# Reviewing a helical minibinder against Csa5, mutation by mutation

The most distinctive feature of this site is a tryptophan within reach of the binder, set among charged residues on a helical surface. The target is Csa5, a type I-A CRISPR-associated protein from a Nitrososphaeria archaeon; the sequence used may be one domain of it.

Target sequence: MNPEAEESVEEKFSEIVNMLRFFSKIRRYSFLDRIGNALNYETIEFALWEAIRTFRSIYDSAKIEKIDNKERRYYEEDGKTYILPKIPEESQIIEFLRLAREEIGVARRLAIRALSFPYIVKEEE

The binder is a 75-residue minibinder that meets the target with two helices.

Starting binder sequence: MSERERREIEEEIERLREEMDEIFDILAVLYGERAELRREGGSPEEIEEVKKEIEKYSRKFRETLDRLAVLYALL

Predicted starting complex, target first:
């Protein structure tokens, strides 16, 4: 099989991956677990739409700082400060959901790989 | 495509996004009702009624998502 023919979801949908990775660092949000453990498309659909709505609310209310003409948005929780990633383009959300509706197992496998499991394990330090 | 046509498509996208958010809010309430019925031991009839409503609005959400996909393909 050609490695290019198996482009990872992480590469194609990187904005979604970054949003979910942000949420995985915040204990009160379970979007990563809900999507990674989903048994049907409707669970993925609901969890992802909830995630993007929640992220947009966080993003719109975030503290903005300008440093050297760069704008950065911050989220603060439990004494920790996180730099917010870019809001995923809505068209990317729609495209990902349609992919997941067609092949739930592939999207789940790719989402899990992109966000935590085998990718992290193969990096020995 | 003309500037007017692009603006019309973008306005329709915004309208459909608002519709999807409304449907999502309904689904969130329905999922909460189902969870409550499961915890409290609701009757099979009550649970089935909520299930039918969830199926109805899940179809509406999916249909609206598909309409959005068509519009984004035009941009």
């Amino acid at each position: 099989m050609n490695p290019e023919a198996e482009e990872s979801v992480e590469e194609k949908f990187s904005e979604i991956v970054n949003m979910l990775r942000f949420f995985s660092k915040i204990r009160r949000y379970s979007f990563l677990d809900r999507i990674g453990n989903a048994l049907n498309y409707e669970t993925i659909e609901f969890a992802l739409w909830e995630a993007i709505r929640t992220f947009r609310s966080i993003y719109d209310s975030a503290k903005i700082e300008k440093i050297d003409n760069k704008e950065r948005r911050y989220y603060e929780e439990d004494g920790k400060t996180y730099i917010l990633p870019k809001i995923p383009e809505e068209s990317q959300i729609i495209e990902f959901l349609r992919l997941a509706r067609e092949e739930i197992g592939v999207a789940r496998r790719l989402a899990i790989r992109a966000l935590s499991f085998p990718y992290i394990v193969k990096e020995e330090e | 495509m003309s500037e007017r046509e692009r603006r019309e498509i973008e306005e329709e996208i915004e309208r459909l996004r608002e519709e999807m958010d409304e449907i999502f809010d309904i689904l969130a309430v329905l999922y909460g009702e189902r969870a409550e019925l499961r915890r409290e031991g609701g009757s099979p009839e009550e649970i089935e009624e909520v299930k039918k409503e969830i199926e109805k609005y899940s179809r509406k959400f999916r249909e609206t998502l598909d309409r959005l996909a068509v519009l984004y393909a035009l941009l």

The tryptophan is the target's Trp49. Around it lie Phe46, the acids Glu42, Glu45 and Glu50, and Arg53. A second patch combines Glu90 and Ser91 with Ile94 and Leu97, then the bases Arg98 and Arg101. A binder therefore has to offer greasy side chains and well-placed charges together.

Structures and outcomes alike are computed, not measured: each reported effect rests on how a structure prediction model judges the interface. Each mutant below is compared with the best design so far.

## Arg17Glu/Asp21Ile/Arg62Lys

The change is Arg17Glu/Asp21Ile/Arg62Lys, and its predicted effect on the binder's hold on the target is much looser. The best design so far stays as it was.

In helix 1, Arg17 pairs with the target's Glu90, and Asp21 pairs with Arg53 and hydrogen-bonds to Trp49. In helix 2, Arg62 pairs with Glu42 and lies against Arg101. The mutant's interface is not reliably placed, so its new contacts can't be read. One likely contributor is Glu17, which would set acid against the target's acidic Glu90, but the three mutations are not separated.

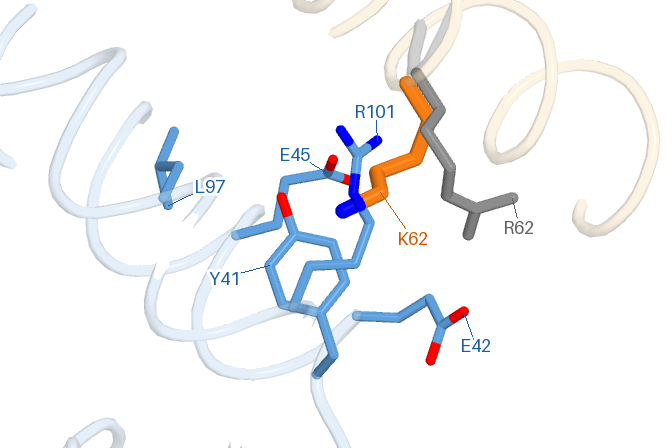
Binder mutation Arg62Lys laid onto the earlier pose, with the old side chain in gray, the new one in orange and target residues, including Glu42 and Arg101, in blue. Dashes in these pictures mark polar contacts in a single prediction; the text goes by what most predictions agree on, which may be fewer bonds.

## Met20Ala/Phe24His/Leu65Thr

The variant Met20Ala/Phe24His/Leu65Thr on the binder has a predicted affinity far below that of the best design so far, which is kept.

Met20 and Phe24 both sit in helix 1. Met20 covers the target's Trp49, while Phe24 spans Phe46, Trp49, Glu50 and Arg53. Leu65, in helix 2, rests on Ile94, Leu97 and Arg98. The model doesn't settle on an arrangement for the mutant. Alanine and threonine offer less greasy surface than the residues they replace, which may weaken both patches, though the share of each mutation is unknown.

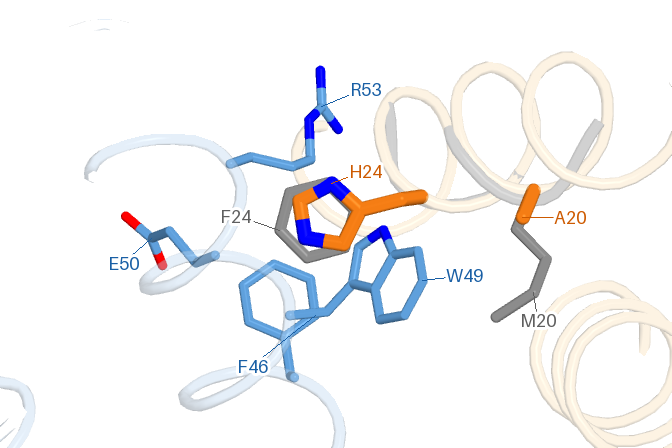
Binder mutations Phe24His and Met20Ala laid onto the earlier pose, near the target's Phe46, Trp49, Glu50 and Arg53.

## Asp21Val/Ala28Leu/Leu65Trp

What happens to predicted binding with Asp21Val/Ala28Leu/Leu65Trp is that it goes down sharply. The mutant is set aside.

Asp21 again gives up its salt bridge to the target's Arg53. Ala28, one of the helix 1 residues touching Phe46, becomes larger, as does Leu65 in helix 2 beside Ile94 and Leu97. With no dependable pose, the fate of the new side chains is unknown. Losing the negative charge opposite Arg53 is a plausible part of the cause, but the added bulk can't be excluded.

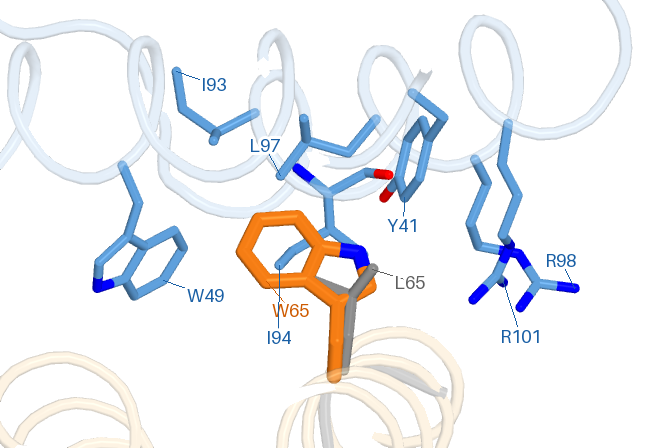
Binder mutation Leu65Trp laid onto the earlier pose, with target residues including Ile94, Leu97 and Arg98.

## Met20Leu/Phe24His/Ala28Arg

With Met20Leu/Phe24His/Ala28Arg in place, the binder is predicted to bind the target far more readily. This mutant becomes the best design so far.

All three residues lie in helix 1. Leu20 keeps the contact with Trp49. His24 keeps the neighbors that Phe24 had and adds hydrogen bonds to Arg53 and to the backbone of Phe46. Arg28 still touches Phe46 and forms a salt bridge with Glu50, despite sitting close to the like-charged Arg53. In helix 2, Arg62 loses its salt bridge to Glu42. The gain probably reflects the new polar contacts, though the trial doesn't divide credit among the mutations. His24 also occurs in the failed Met20Ala/Phe24His/Leu65Thr mutant, so it is not sufficient alone.

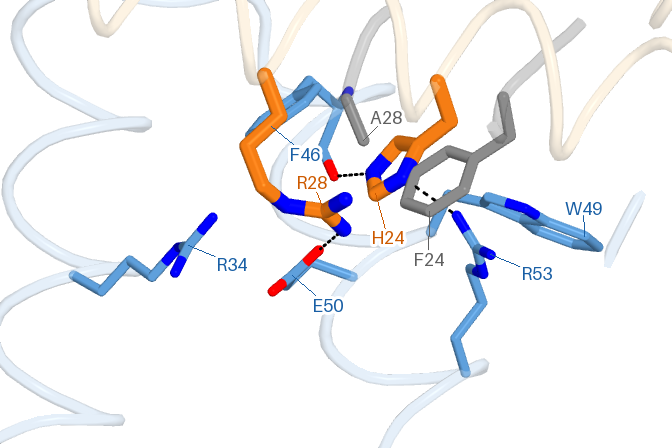
Binder mutations Phe24His and Ala28Arg, near the target's Phe46, Trp49, Glu50 and Arg53.

## Lys51Glu/Glu55Lys/Leu68Met

Where Lys51Glu/Glu55Lys/Leu68Met is made, this binder's predicted affinity climbs clearly. The mutant is carried forward.

All three positions are in helix 2. Residues 51 and 55 exchange their charges, but neither has a lasting contact with the target before or after. Leu68 rests on the target's Ile94; Met68 keeps that contact and also reaches Glu90. Methionine's longer, flexible side chain may help, but the two charge changes came with it, so the gain can't be assigned to position 68.

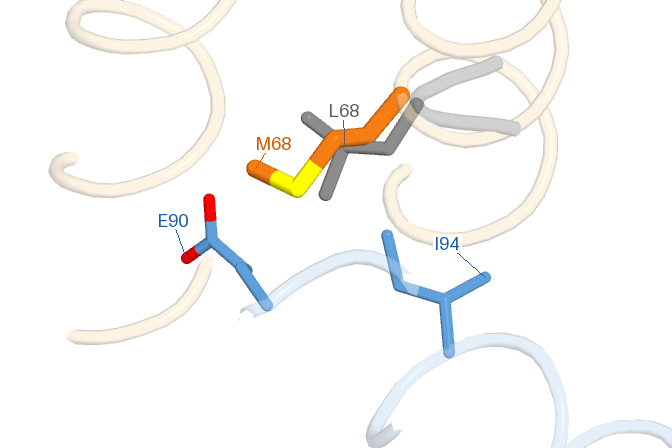
Binder mutation Leu68Met beside the target's Glu90 and Ile94.

## Tyr72Arg

The change is Tyr72Arg alone, and its predicted effect is a much looser hold on the target. The best design so far is unchanged.

Tyr72, in helix 2, hydrogen-bonds to the target's Glu90 and lies against Glu90, Ser91 and Ile94. Arginine should suit Glu90 by charge, yet the mutant has no trustworthy pose. The likely reason is that a positive charge doesn't replace the tyrosine's aromatic surface beside Ile94.

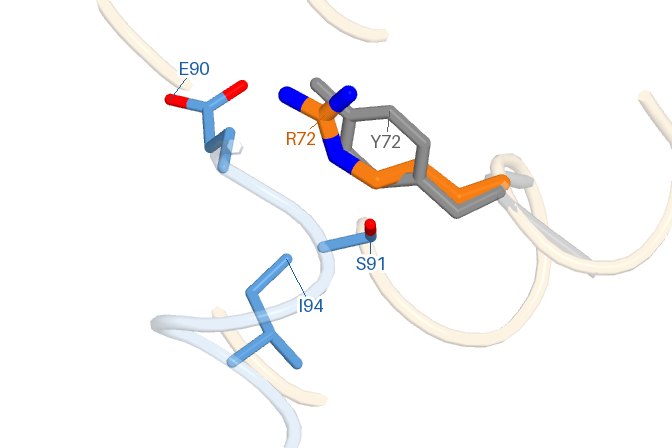
Binder mutation Tyr72Arg laid onto the earlier pose, with the target's Glu90, Ser91 and Ile94.

## Met68Tyr/Ala69Phe/Tyr72His

The variant Met68Tyr/Ala69Phe/Tyr72His on the binder has a much lower predicted affinity than the best design so far. It is not kept.

These helix 2 mutations do make contacts. Tyr68 touches the target's Trp49 and hydrogen-bonds to Glu90, and Phe69 extends from Arg98 to Ile94 and Leu97. His72, however, loses the hydrogen bond to Glu90 and the contact with Ser91. In helix 1, Arg17 no longer lies against Glu90, Asp21 loses a backbone hydrogen bond to Arg53, and His24 loses one to the backbone of Glu50. The added bulk may disturb the polar contacts elsewhere.

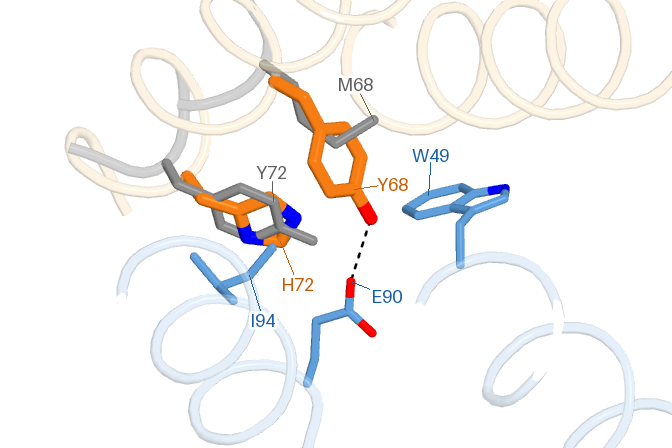
Binder mutations Tyr72His and Met68Tyr, with the old binder laid onto the new pose, near the target's Trp49, Glu90 and Ile94.

## Phe61Glu

What happens to predicted binding with Phe61Glu is that it goes down by a large margin. The best design so far remains in place.

Phe61, in helix 2, lies against the target's Glu45 and Trp49. The mutant gives no reliable view of Glu61. Still, exchanging a greasy ring for a negative charge beside Glu45 invites repulsion, a likely reason for the loss. No other mutation shares the blame here.

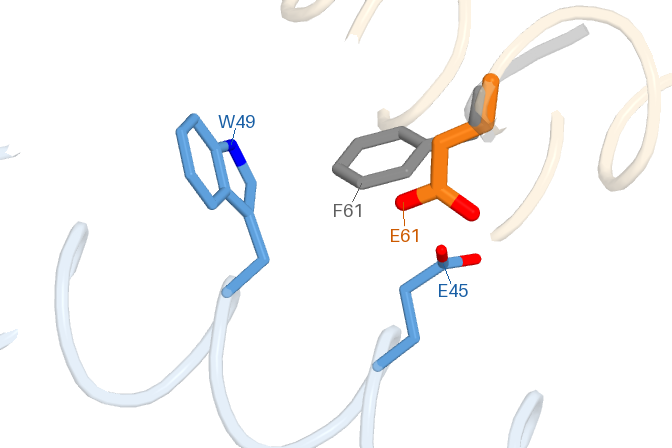
Binder mutation Phe61Glu laid onto the earlier pose, with the target's Glu45 and Trp49.

## Ile13Leu/Arg17Trp/His24Gln

With Ile13Leu/Arg17Trp/His24Gln, the binder is predicted to bind the target far less readily. The mutant is dropped.

All three residues are in helix 1. Ile13 only grazes the target's Glu90, and Leu13 has no lasting contact. Trp17 gains Trp49, Ile93 and Ile94 but gives up the salt bridge to Glu90. Gln24 still touches Phe46 and Trp49 but loses the histidine's hydrogen bonds and its contacts with Glu50 and Arg53. Asp21 also loses its backbone hydrogen bond to Arg53, and Met68 its contact with Glu90. The lost polar contacts probably outweigh the new greasy ones, though no single mutation can be blamed.

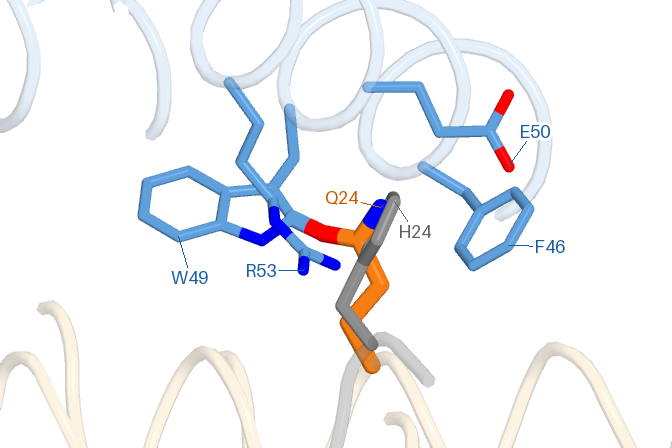
Binder mutation His24Gln near the target's Phe46, Trp49, Glu50 and Arg53.

## His24Trp

Where His24Trp is made, this binder's predicted affinity slips a long way. The best design so far stands.

This single mutation tests the helix 1 histidine directly. Trp24 still lies against the target's Phe46, Trp49, Glu50 and Arg53, and still hydrogen-bonds to the backbone of Phe46. It loses the hydrogen bonds to Arg53 and to the backbone of Glu50, and Asp21's backbone hydrogen bond to Arg53 goes too. The likely reading is that aromatic bulk doesn't make up for the lost polar contacts.

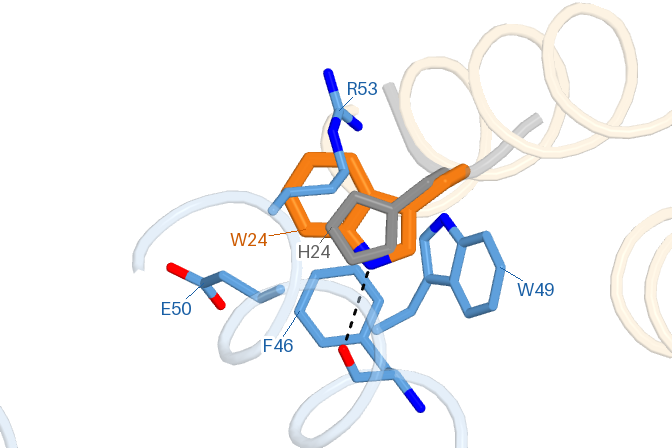
Binder mutation His24Trp near the target's Phe46, Trp49, Glu50 and Arg53.

## Tyr31Phe/Phe61Leu/Ala69Pro

The change is Tyr31Phe/Phe61Leu/Ala69Pro, and its predicted effect is a much looser hold on the target. Nothing is carried forward.

Tyr31, in helix 1, touches the target's Phe46. In helix 2, Phe61 covers Glu45 and Trp49, and Ala69 lies against Arg98. The mutant's contacts can't be read with confidence. Proline disfavors a regular helix, so Pro69 is a reasonable suspect, but the other two mutations remain possible contributors.

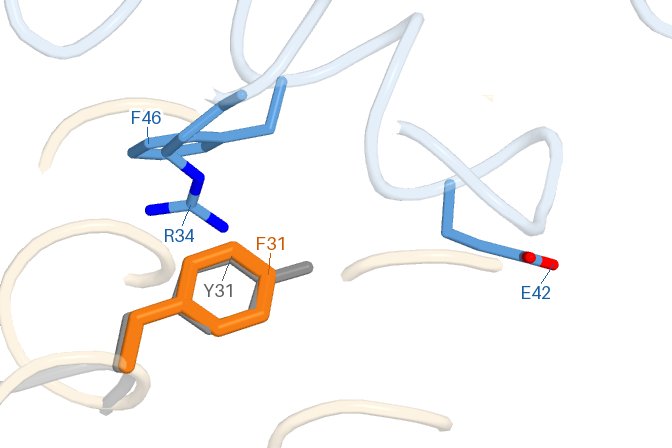
Binder mutation Tyr31Phe laid onto the earlier pose, with target residues including Phe46 and Glu42.

## Leu20Ala/His24Asn/Leu65Thr

The variant Leu20Ala/His24Asn/Leu65Thr on the binder has a predicted affinity far below that of the best design so far, which is retained.

Leu20 covers the target's Trp49 from helix 1, next to His24 and its polar contacts. Leu65 meets Ile94 and Leu97 from helix 2. No credible pose shows what the replacements do. All three are smaller, so lost contact surface is a fair inference, with the individual shares unresolved.

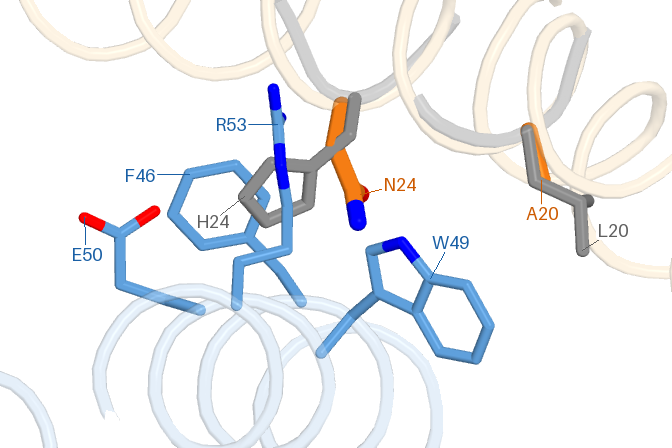
Binder mutations His24Asn and Leu20Ala laid onto the earlier pose, near the target's Phe46, Trp49, Glu50 and Arg53.

## Leu20Phe/Leu27Tyr/Met68Lys

What happens to predicted binding with Leu20Phe/Leu27Tyr/Met68Lys is that it goes down heavily. The mutant is rejected.

In helix 1, Leu20 meets the target's Trp49 and Leu27 meets Phe46; both become larger aromatics. In helix 2, Met68 touches Glu90 and Ile94. Lysine could suit Glu90 but is a poor match for greasy Ile94, a possible contributor. The uncertain pose and the combined mutations leave the cause open.

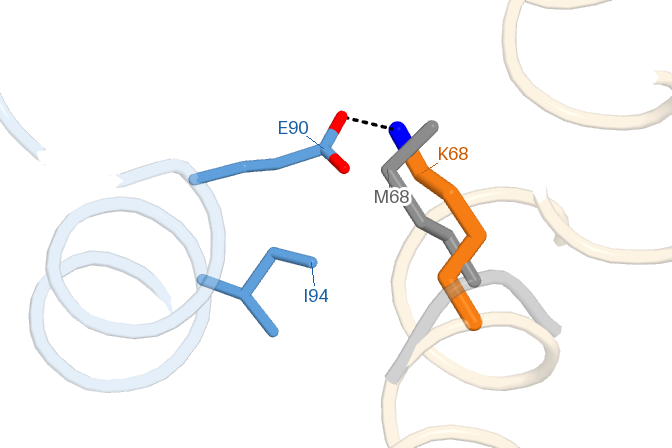
Binder mutation Met68Lys beside the target's Glu90 and Ile94.

## Glu49Arg

With Glu49Arg, the binder is predicted to bind the target more readily, by a clear margin. It becomes the best design so far.

Residue 49 is in helix 2, and neither the glutamate nor the arginine has a lasting contact with the target. The mutation is alone, so the predicted gain belongs to it, but the contacts don't explain it.

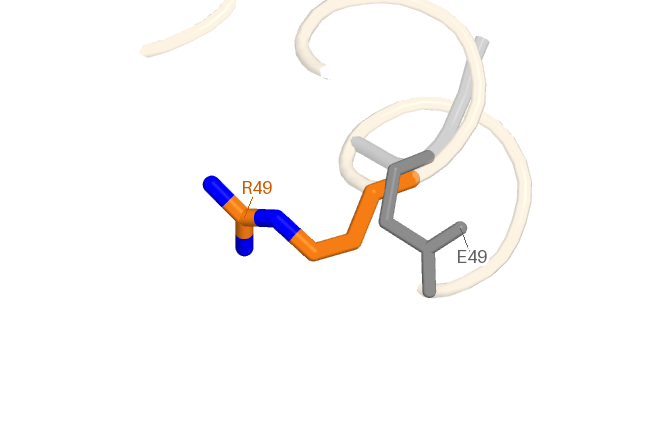
Binder mutation Glu49Arg, with no target residue close enough to be drawn.

## Leu27Val

Where Leu27Val is made, this binder's predicted affinity slips badly. The best design so far is kept.

Val27 still touches the target's Phe46 from helix 1. Arg62 gains a salt bridge to Glu45, while His24 loses its hydrogen bond to the backbone of Glu50. Valine's smaller side chain probably covers Phe46 less fully, and the new salt bridge doesn't compensate.

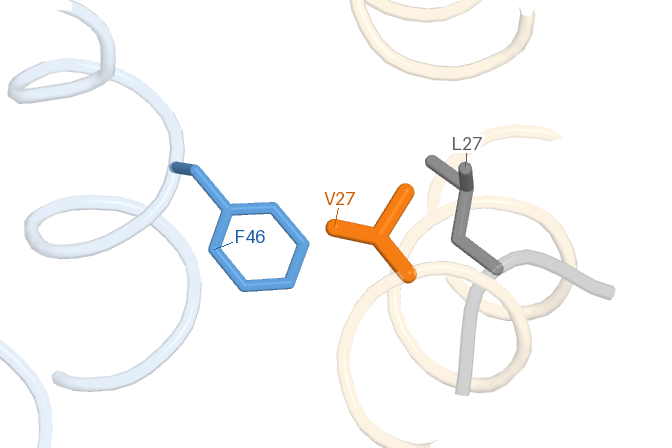
Binder mutation Leu27Val beside the target's Phe46.

## Leu27Phe/Arg28Leu/Phe61Met

The change is Leu27Phe/Arg28Leu/Phe61Met, and its predicted effect is a much looser hold on the target. The mutant is not adopted.

Phe27 and Leu28, in helix 1, both still touch the target's Phe46. Met61, in helix 2, still covers Glu45 and Trp49. Leu28 removes a positive charge that sat close to Arg53, which might have been expected to help. The listed contacts don't explain so large a loss.

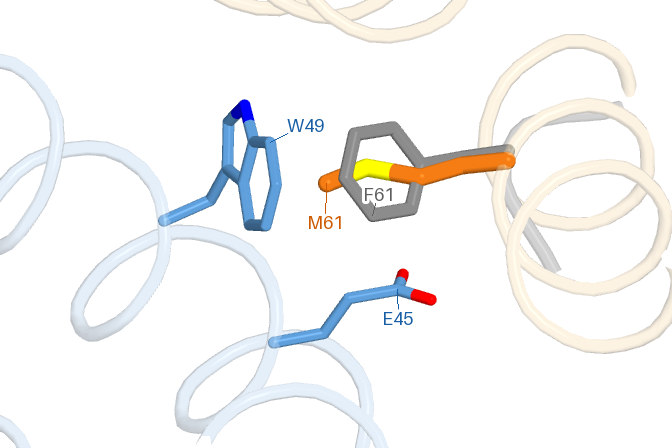
Binder mutation Phe61Met beside the target's Glu45 and Trp49.

## The final design

The overall best is the design reached with Glu49Arg. It is predicted to bind far better than the start and differs from it by Met20Leu/Phe24His/Ala28Arg/Glu49Arg/Lys51Glu/Glu55Lys/Leu68Met.

Final binder sequence: MSERERREIEEEIERLREELDEIHDILRVLYGERAELRREGGSPEEIERVEKEIKKYSRKFRETLDRMAVLYALL

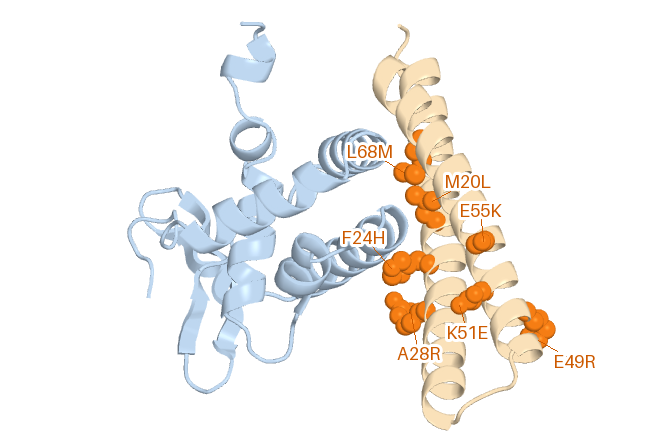
The whole final complex, with the target in pale blue, the binder in pale orange and the side chains that differ from the start as orange spheres.

## What this target wants from a binder

The predictions favor a greasy core with charges matched around it. Against the target's Trp49 and Phe46, they favor leucine at binder positions 20 and 27 and phenylalanine at 61. Leu27Val and Phe61Glu each fail alone; the other replacements tried at 27 and 61 fail only in company. Against Ile94, leucine at 65 and methionine at 68 are the safest choices, though neither is tested alone.

Position 24 wants a side chain that can both pack and hydrogen-bond near Arg53. Histidine does this, and tryptophan alone does not replace it. Tyrosine at 72 serves Glu90 and Ile94 together, and arginine there fails alone.

For charge, the predictions favor keeping Arg17 opposite Glu90 and Asp21 opposite Arg53, though their replacements are always tested in groups. Asp25, which pairs with Arg53, and Asp66, which pairs with Arg98 and Arg101, are never varied, so their value is inferred from contacts only. Arginine at 28 appears in the improved designs, but its own share is unproven.

Avoid acid beside Glu45 and, more tentatively, beside Glu90. Be wary of shrinking the greasy contacts, of proline at 69, and of trading polar contacts for bulk. Finally, don't ignore positions away from the contacts: Glu49Arg is predicted to help for reasons the interface doesn't show.